Tuning an antibody Fv against a UPF0033 domain

A lone cysteine, set in a loop just before a proline and the helix it begins, marks the binding site on this target, a UPF0033 domain-containing protein from Acetobacteraceae. Hydrophobic helix residues lie beside it, with charged side chains around them.

The target sequence is: MRRRRRAVHHAAMSETTLDVQGLTCPLPVLKANKALRSLPPGAKLVVLATDPASVKDFQAYSRETGHALVGFSESAGLYRFTLRKREEAKDAVAEPPG

The starting antibody Fv is: VH: EVQLVQSGAEVKKPGESLKISCKGSGYNIIYHVIGWVRQMPGKGLEWMGIILQVYSLLRYSPSFQGQVTISADKSITTAYLQWSSLKASDTAMYYCARYLVTDDMIGYDLWGQGTLVTVSS VL: DIVMTQTPLSSPVTLGQPASISCRSSQSVELEPNIYLLSWLQQRPGQPPRLLIYEASNRASGVPDRFSGSGAGTDFTLKISRVEAEDVGVYYCMQLLLHPHTFGGGTKVEIK

Predicted starting complex, target first:
């Protein structure tokens, strides 16, 4: 049985948190992309990760998709990325077709 | 209906270069994670690495880092595995496989037919 | 690396009888509560691997219901309720939680 749980949106906040600690490439980016698809333009997604490759991966992801990487911090192997959903999508958005 | 189609068998000599391919039939593979797996004659399966071209993500198994190059060409929807200088120990069957990540499943759900590479002097 | 250990190495079975294959991981393969990134693959003679079971217990599309997967934590089992001639081949477990993704050594199922 498969459980689909996402971070709970609080009505007073415009920020969603995604916990992908313990996961490795490509899962952090794929889960972040899925979370961003359901957010309105300008909304922020905070991603918590532990895979060191995530730093390079989220920089590449931001470049390829146009979602802005507006925050980054690292402490004791915990990486925190803040992504802002881009304004109106262009044809260059790299979404899986099906 | 949807398939991964690999390039044909190769017979090579040590020191030669080689590039083998994996192409999606019925869909554009640059939008999915493609992995490469080695199976040496009579042996089990070994994960070599993955590529997700659309987001420029690329990872190698430590055992294969620096030994092969994994790449893709989005213009012709093809993933590649490449050696700059083959060794006899590279003789094996090589598979590409789709690493599918959806809300409903995570797994290597689609496999190419394999490319046999034989390296002998 | 997460080491995957399969037993038995060979499983000769009488046609129509059950087969059971064990896979143990050297550490947890849990992605989320009750979600384990553990797959079972079948490789028939001369063929590429085929996905049978994903996330420990879910049958892939087109896989007969005589195949079932179970387990949690580090201990997983693939069962074939009634072995048919077409089930001859090598079965691999595989973890997909940590890099490198790793396979068990394989279990050969054959008709005796």
């Amino acid at each position: 049985m498969r459980r689909r749980r996402r971070a709970v949106h609080h009505a007073a906040m415009s920020e969603t948190t995604l916990d992908v600690q313990g996961l490795t490439c490509p899962l952090p980016v794929l889960k972040a992309n899925k979370a961003l698809r359901s957010l309105p333009p300008g909304a922020k997604l905070v991603v918590l990760a532990t895979d060191p490759a995530s730093v390079k991966d989220f920089q590449a992801y931001s470049r390829e998709t146009g979602h802005a990487l507006v925050g980054f911090s690292e402490s004791a192997g915990l990486y925190r990325f803040t992504l802002r959903k881009r304004e109106e999508a262009k044809d260059a958005v790299a979404e899986p077709p099906g | 209906e949807v398939q991964l189609v690999q390039s044909g068998a190769e017979v090579k000599k040590p020191g030669e270069s080689l590039k083998i391919s994996c192409k999606g039939s019925g869909y554009n593979i640059i939008y999915h994670v493609i992995g490469w797996v080695r199976q040496m004659p009579g042996k089990g399966l070994e994960w070599m690495g993955i590529i997700l071209q659309v987001y420029s993500l690329l990872r190698y198994s430590p055992s294969f880092q620096g030994q092969v190059t994994i790449s893709a060409d989005k213009s012709i929807t093809t993933a590649y595995l490449q050696w700059s200088s083959l060794k006899a120990s590279d003789t094996a069957m090589y598979y590409c496989a789709r690493y599918l990540v959806t809300d409903d499943m995570i797994g290597y759900d689609l496999w190419g037919q394999g490319t046999l590479v034989t390296v002998s002097s | 690396d997460i080491v995957m250990t399969q037993t038995p190495l060979s499983s000769p079975v009488t046609l129509g009888q059950p087969a059971s294959i064990s896979c143990r991981s050297s550490q947890s393969v849990e992605l989320e509560p009750n979600i384990y990134l553990l797959s079972w693959l079948q490789q028939r003679p001369g063929q590429p691997p085929r996905l049978l079971i994903y996330e420990a217990s879910n049958r892939a599309s087109g896989v007969p219901d005589r195949f079932s997967g179970s387990g949690a934590g580090t201990d997983f089992t693939l069962k074939i309720s009634r072995v048919e001639a077409e089930d001859v081949g090598v079965y691999y477990c595989m973890q997909l939680l940590l890099h490198p993704h790793t396979f068990g050594g394989g279990t050969k199922v054959e008709i005796k």

All structures and affinity changes described here are computed, and only experiments could confirm them. Antibody residues are labelled HC for heavy chain or LC for light chain and numbered sequentially along each chain; residues with neither label belong to the target. Each mutant is compared with the parent, the best design up to that point.

In the starting model, HC Val33, HC Ile50 and HC Tyr99 gather around target Pro26. The CDR-H2 loop extends toward Val29, Tyr61 and Glu64, CDR-H3 meets Leu27, Leu30 and Lys34, and the light chain covers the target loop from Leu23 to Cys25.

The mutation LC L37V, in CDR-L1, leaves predicted affinity about the same. The leucine only grazes target Leu27, and the shorter valine makes no lasting contact, so there seems little direct packing to lose. The starting design remains the parent.

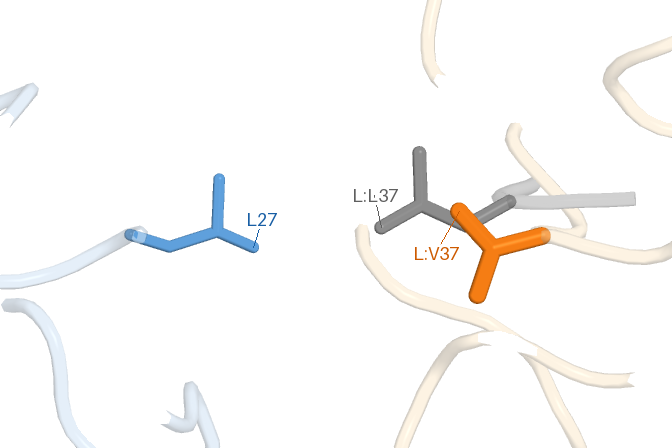
LC L37V near target Leu27, with the old side chain in gray, the new one in orange and the target in blue. Dashes in these pictures mark polar contacts in a single prediction; the text counts only contacts that most of the models share.

With LC L37M at the same position, predicted affinity increases. Methionine makes no stable target contact either, but HC Ile106 now rests against Leu27 and HC Ser56 against Glu64, while HC Val54 and HC Tyr55 lose their hold on Ala94. The flexible side chain may help indirectly, by letting the neighbouring CDR-H3 settle onto Leu27, a contact the valine mutant does not gain. This mutant becomes the parent.

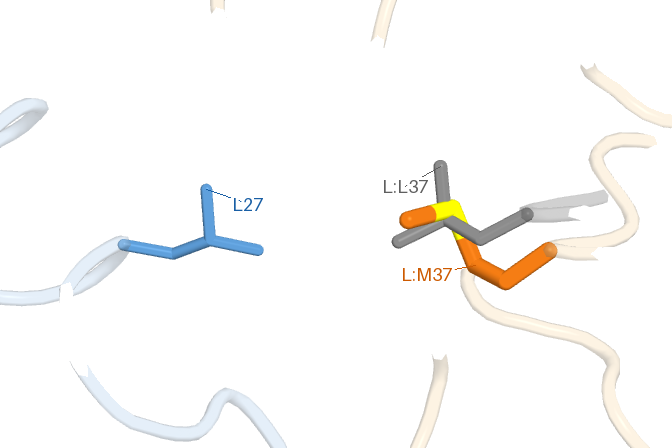
LC L37M near target Leu27.

Combining HC R59H in CDR-H2 with HC M105D in CDR-H3 decreases predicted affinity. Histidine stays against Cys25 and Ala53, but replaces the arginine's salt bridge to Asp57 with a hydrogen bond and loses the bond to the Ala53 backbone. Where methionine only brushes Arg3, aspartate forms salt bridges with Arg3, Arg5 and Lys31 and touches Leu27, which HC Ile106 leaves. The new charge pairs apparently fail to offset the losses, although neither mutation can be blamed alone.

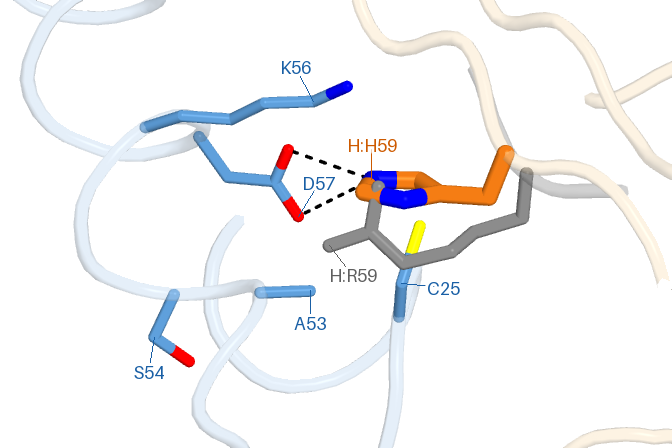
HC R59H with target Cys25, Ala53, Lys56 and Asp57.

Predicted affinity decreases with LC E32S, in CDR-L1. The glutamate lies at the fringe of target Arg4, Arg5 and Arg6, whereas serine has no persistent partner. Opposite charges attract without close packing, so the loss of negative charge near a basic region is a plausible cause.

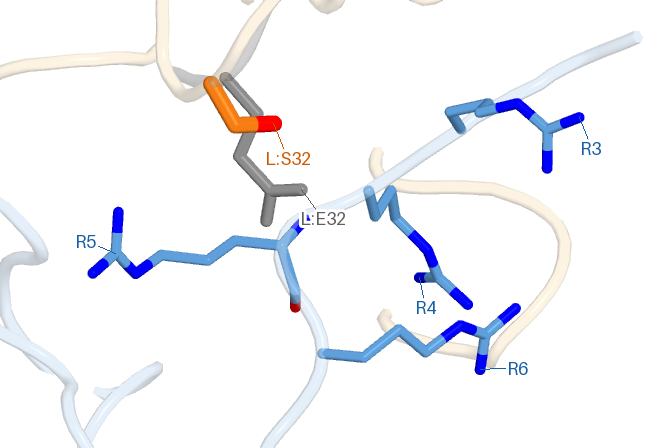
LC E32S with target Arg3 through Arg6.

HC S56N, in CDR-H2, decreases predicted affinity. Serine both hydrogen-bonds to target Glu64 and fits closely against it. Asparagine keeps the bond but loses the packing, which suggests that a polar group here works best on a small side chain.

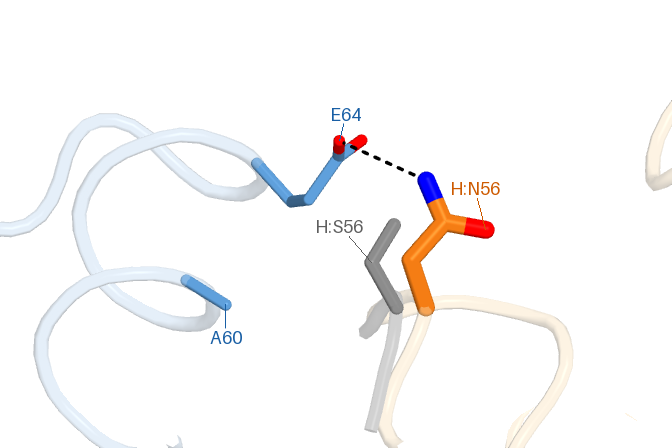
HC S56N with target Ala60 and Glu64.

Next door, HC L57I has little effect on predicted affinity. Leucine touches Cys25, Pro26, Val29 and Asp57; isoleucine, branched nearer the backbone, retains only Val29 and Asp57. Elsewhere, HC Tyr31 picks up Pro96. Either aliphatic shape appears acceptable, and the parent keeps its leucine.

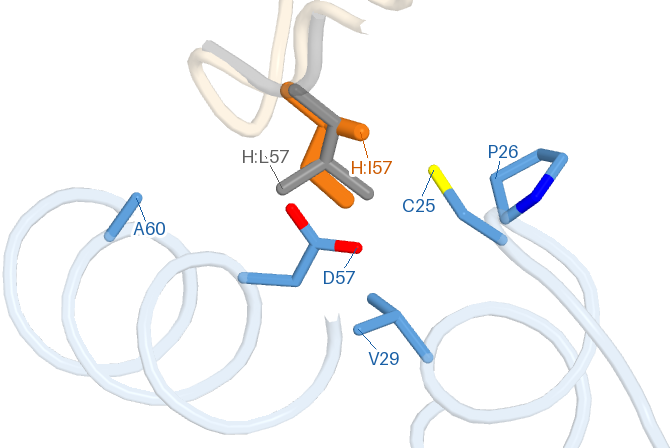
HC L57I with target Cys25, Pro26, Val29 and Asp57.

For HC Y55H, also in CDR-H2, predicted affinity decreases sharply. Tyrosine nestles among Val29, Asn33, Tyr61, Thr65 and Val93 and hydrogen-bonds to Asn33. Histidine reaches only Val29 and Tyr61. Its smaller, more polar ring probably cannot fill this space between the target's helices or span the distance to Asn33.

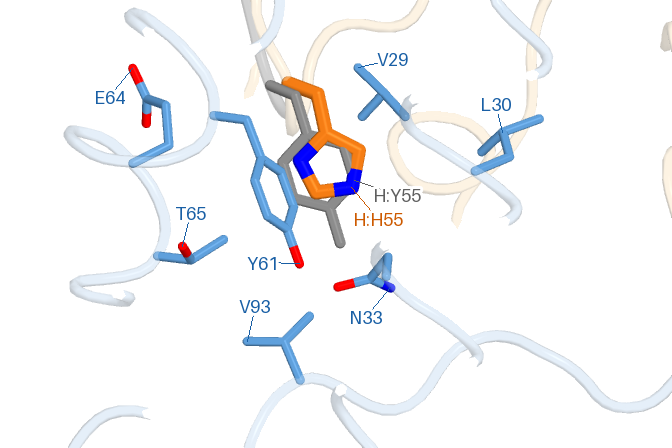
HC Y55H with target Val29, Asn33, Tyr61 and Thr65.

The double mutant carrying HC Y31R in CDR-H1 and LC Y54W in the framework roughly matches the parent in predicted affinity. The HC tyrosine's contacts with Leu30, Ala94 and Glu95 disappear, as does the LC tyrosine's glancing contact with Arg3, and neither replacement finds a regular partner. These contacts seem dispensable, unless the two effects cancel. Neither mutation is kept.

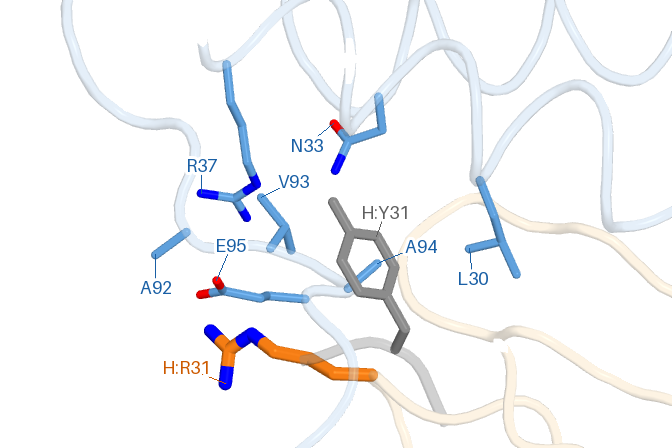
HC Y31R with target Leu30, Ala94 and Glu95.

LC Y54F alone leaves predicted affinity essentially unchanged. Removing the hydroxyl ends the faint contact with Arg3, consistent with this framework position contributing little directly. The parent stands.

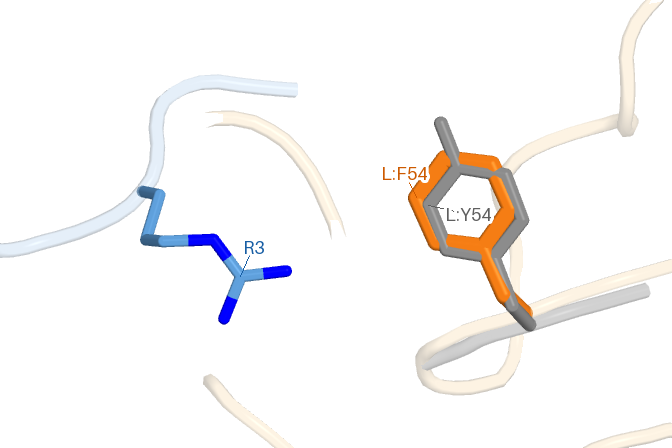
LC Y54F near target Arg3.

With HC D104E, in CDR-H3, predicted affinity holds steady. The aspartate's backbone hydrogen-bonds to Arg3, while glutamate preserves the charge but keeps no contact. That bond to the target's N-terminal end is probably worth little, and the mutation is set aside.

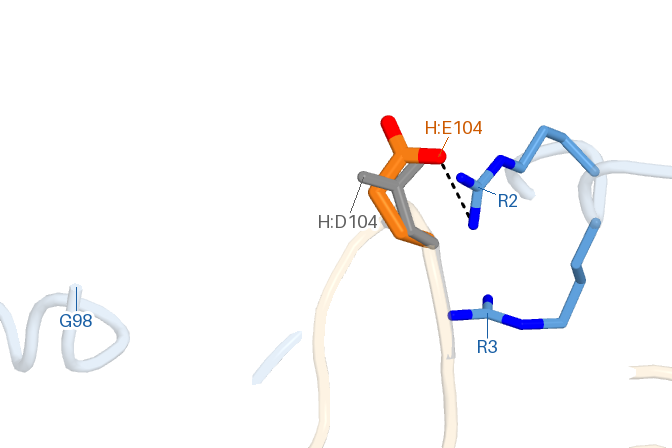
HC D104E with target Arg2, Arg3 and Gly98.

LC L98K, in CDR-L3, makes no appreciable difference to predicted affinity. Leucine merely skims Thr24 and lysine does not engage the target, so the position seems peripheral enough to accept a charge. The parent is retained.

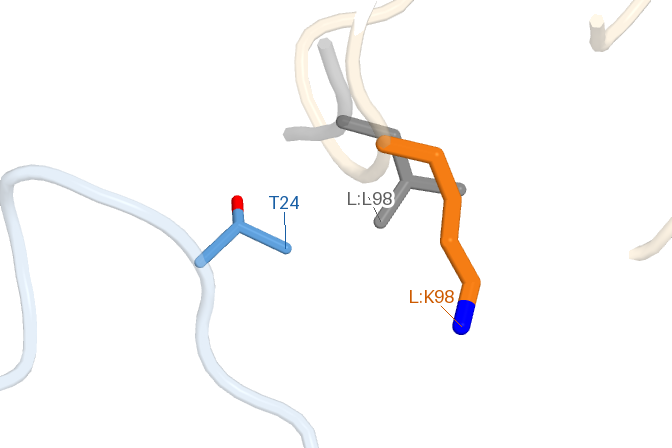
LC L98K near target Thr24.

Together, HC L58E in CDR-H2 and HC M105W in CDR-H3 produce a large decrease in predicted affinity. HC position 58 has no consistent target contact before or after. Tryptophan, unlike the marginally placed methionine, lies across Leu27, Leu30, Lys31 and Lys34, but the antibody shifts on the target. HC Val33 leaves Pro26, HC Leu52 moves from Leu30 to Pro26, and HC Tyr55 loses its hydrogen bond to Asn33. The bulky ring may lever the interface out of register, or the glutamate may disturb CDR-H2; this mutant cannot separate the two.

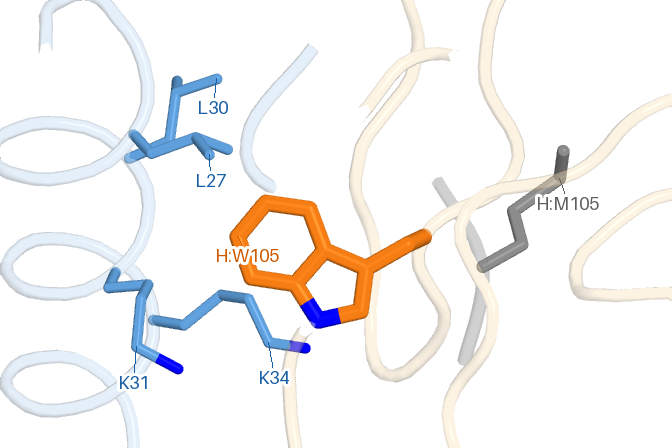
HC M105W with target Leu27, Leu30, Lys31 and Lys34, the parent overlaid on the mutant's pose.

HC I34T, in CDR-H1, increases predicted affinity. Neither side chain makes sustained contact with the target, so the contacts do not explain the gain. An effect on the loop that presents HC Val33 to Pro26 is conceivable. The mutation joins LC L37M in the new parent.

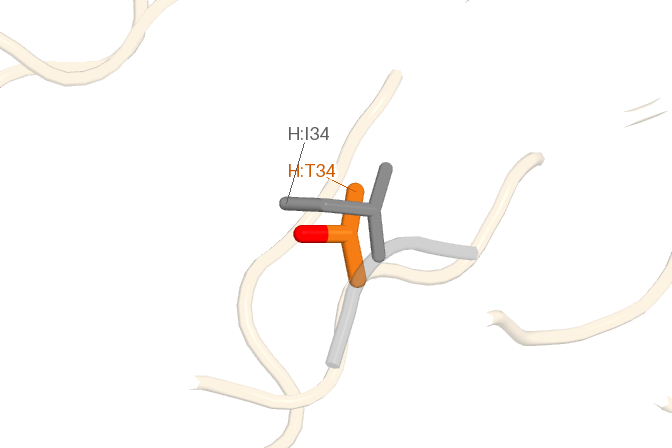
HC I34T, with no target residue close enough to be drawn.

Predicted affinity decreases steeply when HC L52Y and HC V54L are combined in CDR-H2. Tyrosine preserves the contact that HC Leu52 makes with Leu30. At HC position 54, valine's light touch on Glu64 and Ala94 gives way to leucine against Val93, and HC Leu57 also gains Cys25. These contacts do not account for so large a loss. Both replacements are bigger and might crowd the loop, but their separate effects are unknown.

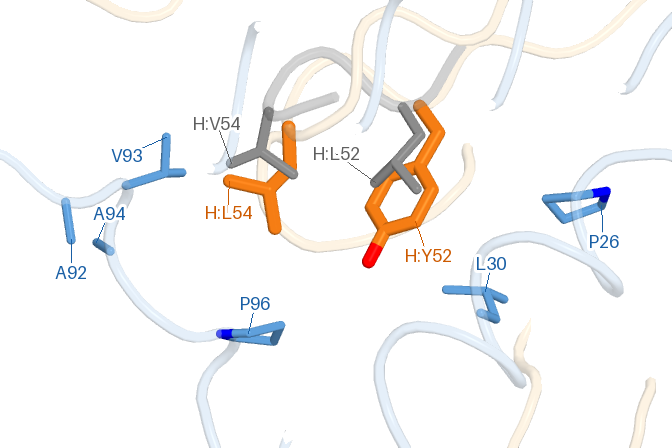
HC L52Y and HC V54L with target Pro26, Leu30, Val93 and Ala94.

Pairing HC Y31K with HC V54I leaves predicted affinity near that of the parent. Lysine gives up the tyrosine's packing against Ala94, and isoleucine, like valine, only skirts Glu64. HC position 31 again appears tolerant, and isoleucine may be accepted because it shares valine's branching. The pair is not carried forward.

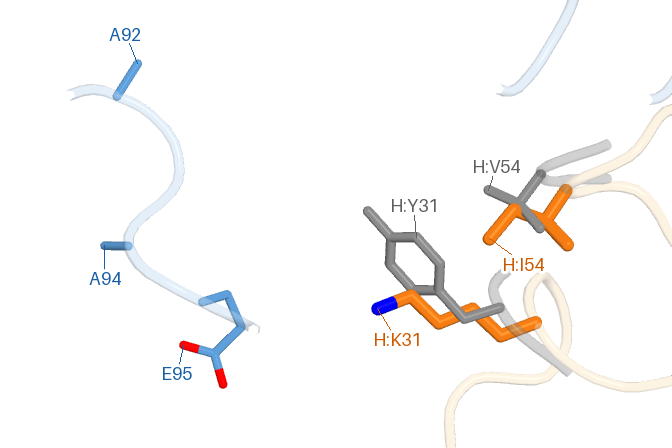
HC Y31K and HC V54I with target Ala92, Ala94 and Glu95.

When LC L96S and LC H99T are made together in CDR-L3, predicted affinity increases. Histidine lies against Cys25 and bonds to its backbone; threonine instead hydrogen-bonds to Thr24 through both side chain and backbone. Serine just reaches Leu27, where leucine has no settled contact. LC Glu32 also gains a salt bridge with Lys31, while HC Leu57 leaves Pro26, HC Arg59 leaves Ala53, and LC Leu97 loses its backbone bond to Thr24. The smaller polar residues may fit the target loop better, though the credit belongs to the pair. Both enter the parent.

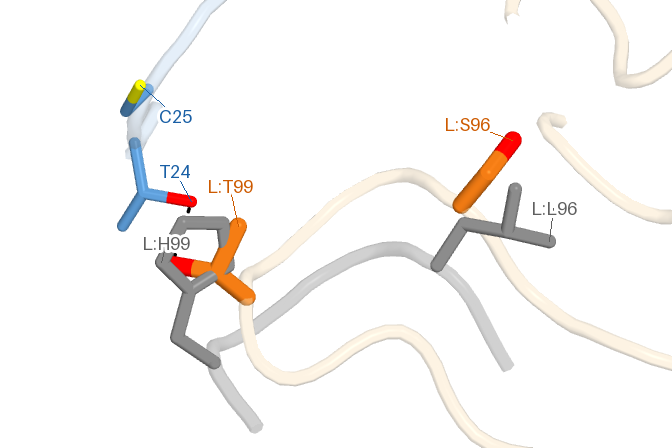
LC L96S and LC H99T with target Thr24 and Cys25.

HC D103S, in CDR-H3, scarcely alters predicted affinity. The aspartate's salt bridge with Lys34 dwindles to a passing contact from serine. Such a bridge may only just repay the cost of drawing its charges out of water. The parent keeps aspartate.

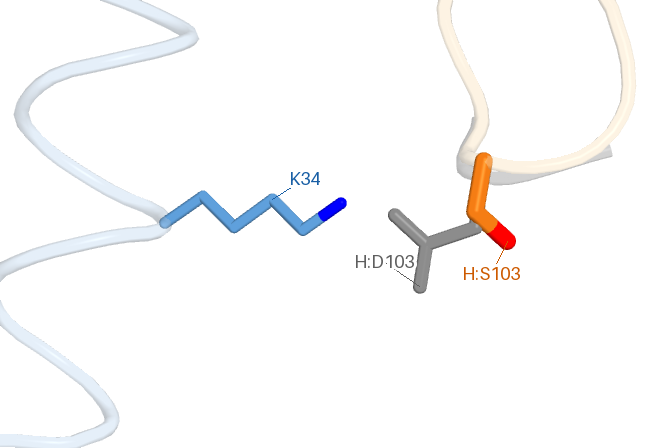
HC D103S near target Lys34.

The best design overall carries HC I34T, LC L37M, LC L96S and LC H99T. Its predicted affinity is much higher than that of the start, and its interface is modelled with confidence.

Its sequence is: VH: EVQLVQSGAEVKKPGESLKISCKGSGYNIIYHVTGWVRQMPGKGLEWMGIILQVYSLLRYSPSFQGQVTISADKSITTAYLQWSSLKASDTAMYYCARYLVTDDMIGYDLWGQGTLVTVSS VL: DIVMTQTPLSSPVTLGQPASISCRSSQSVELEPNIYMLSWLQQRPGQPPRLLIYEASNRASGVPDRFSGSGAGTDFTLKISRVEAEDVGVYYCMQSLLTPHTFGGGTKVEIK

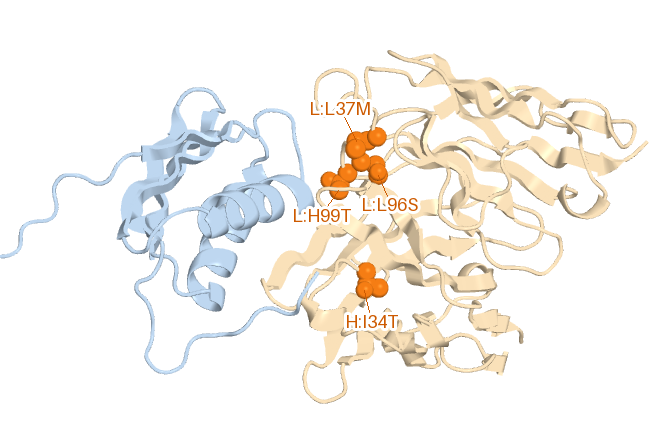
The whole final complex, with the target in pale blue, the antibody in pale orange and side chains that differ from the start as orange spheres.

For this target, the predictions favor a hydrophobic cover over Cys25, Pro26, Leu27, Val29 and Leu30, supplied by HC Val33, HC Ile50, HC Leu52, HC Tyr99 and HC Val101, with leucine or isoleucine at HC position 57. CDR-H2 appears especially demanding. It does best with tyrosine at HC position 55 to span the helices and bond to Asn33, a small hydroxyl side chain at HC position 56 facing Glu64, and probably arginine at HC position 59 facing Asp57. On the light chain, the models favor glutamate at LC position 32 near the target's basic residues, and the combination of LC Ser96 with LC Thr99, which bonds to Thr24. Behind the interface, they prefer LC Met37 and HC Thr34.

HC positions 31, 103 and 104 and LC positions 54 and 98 tolerate the substitutions tried. The changes to avoid, on these predictions, are shrinking HC Tyr55, lengthening HC Ser56 and neutralizing LC Glu32. The double mutants also caution against enlarging HC positions 52 and 54 together, and against gaining new contacts at HC position 105 while sacrificing those that CDR-H2 already makes.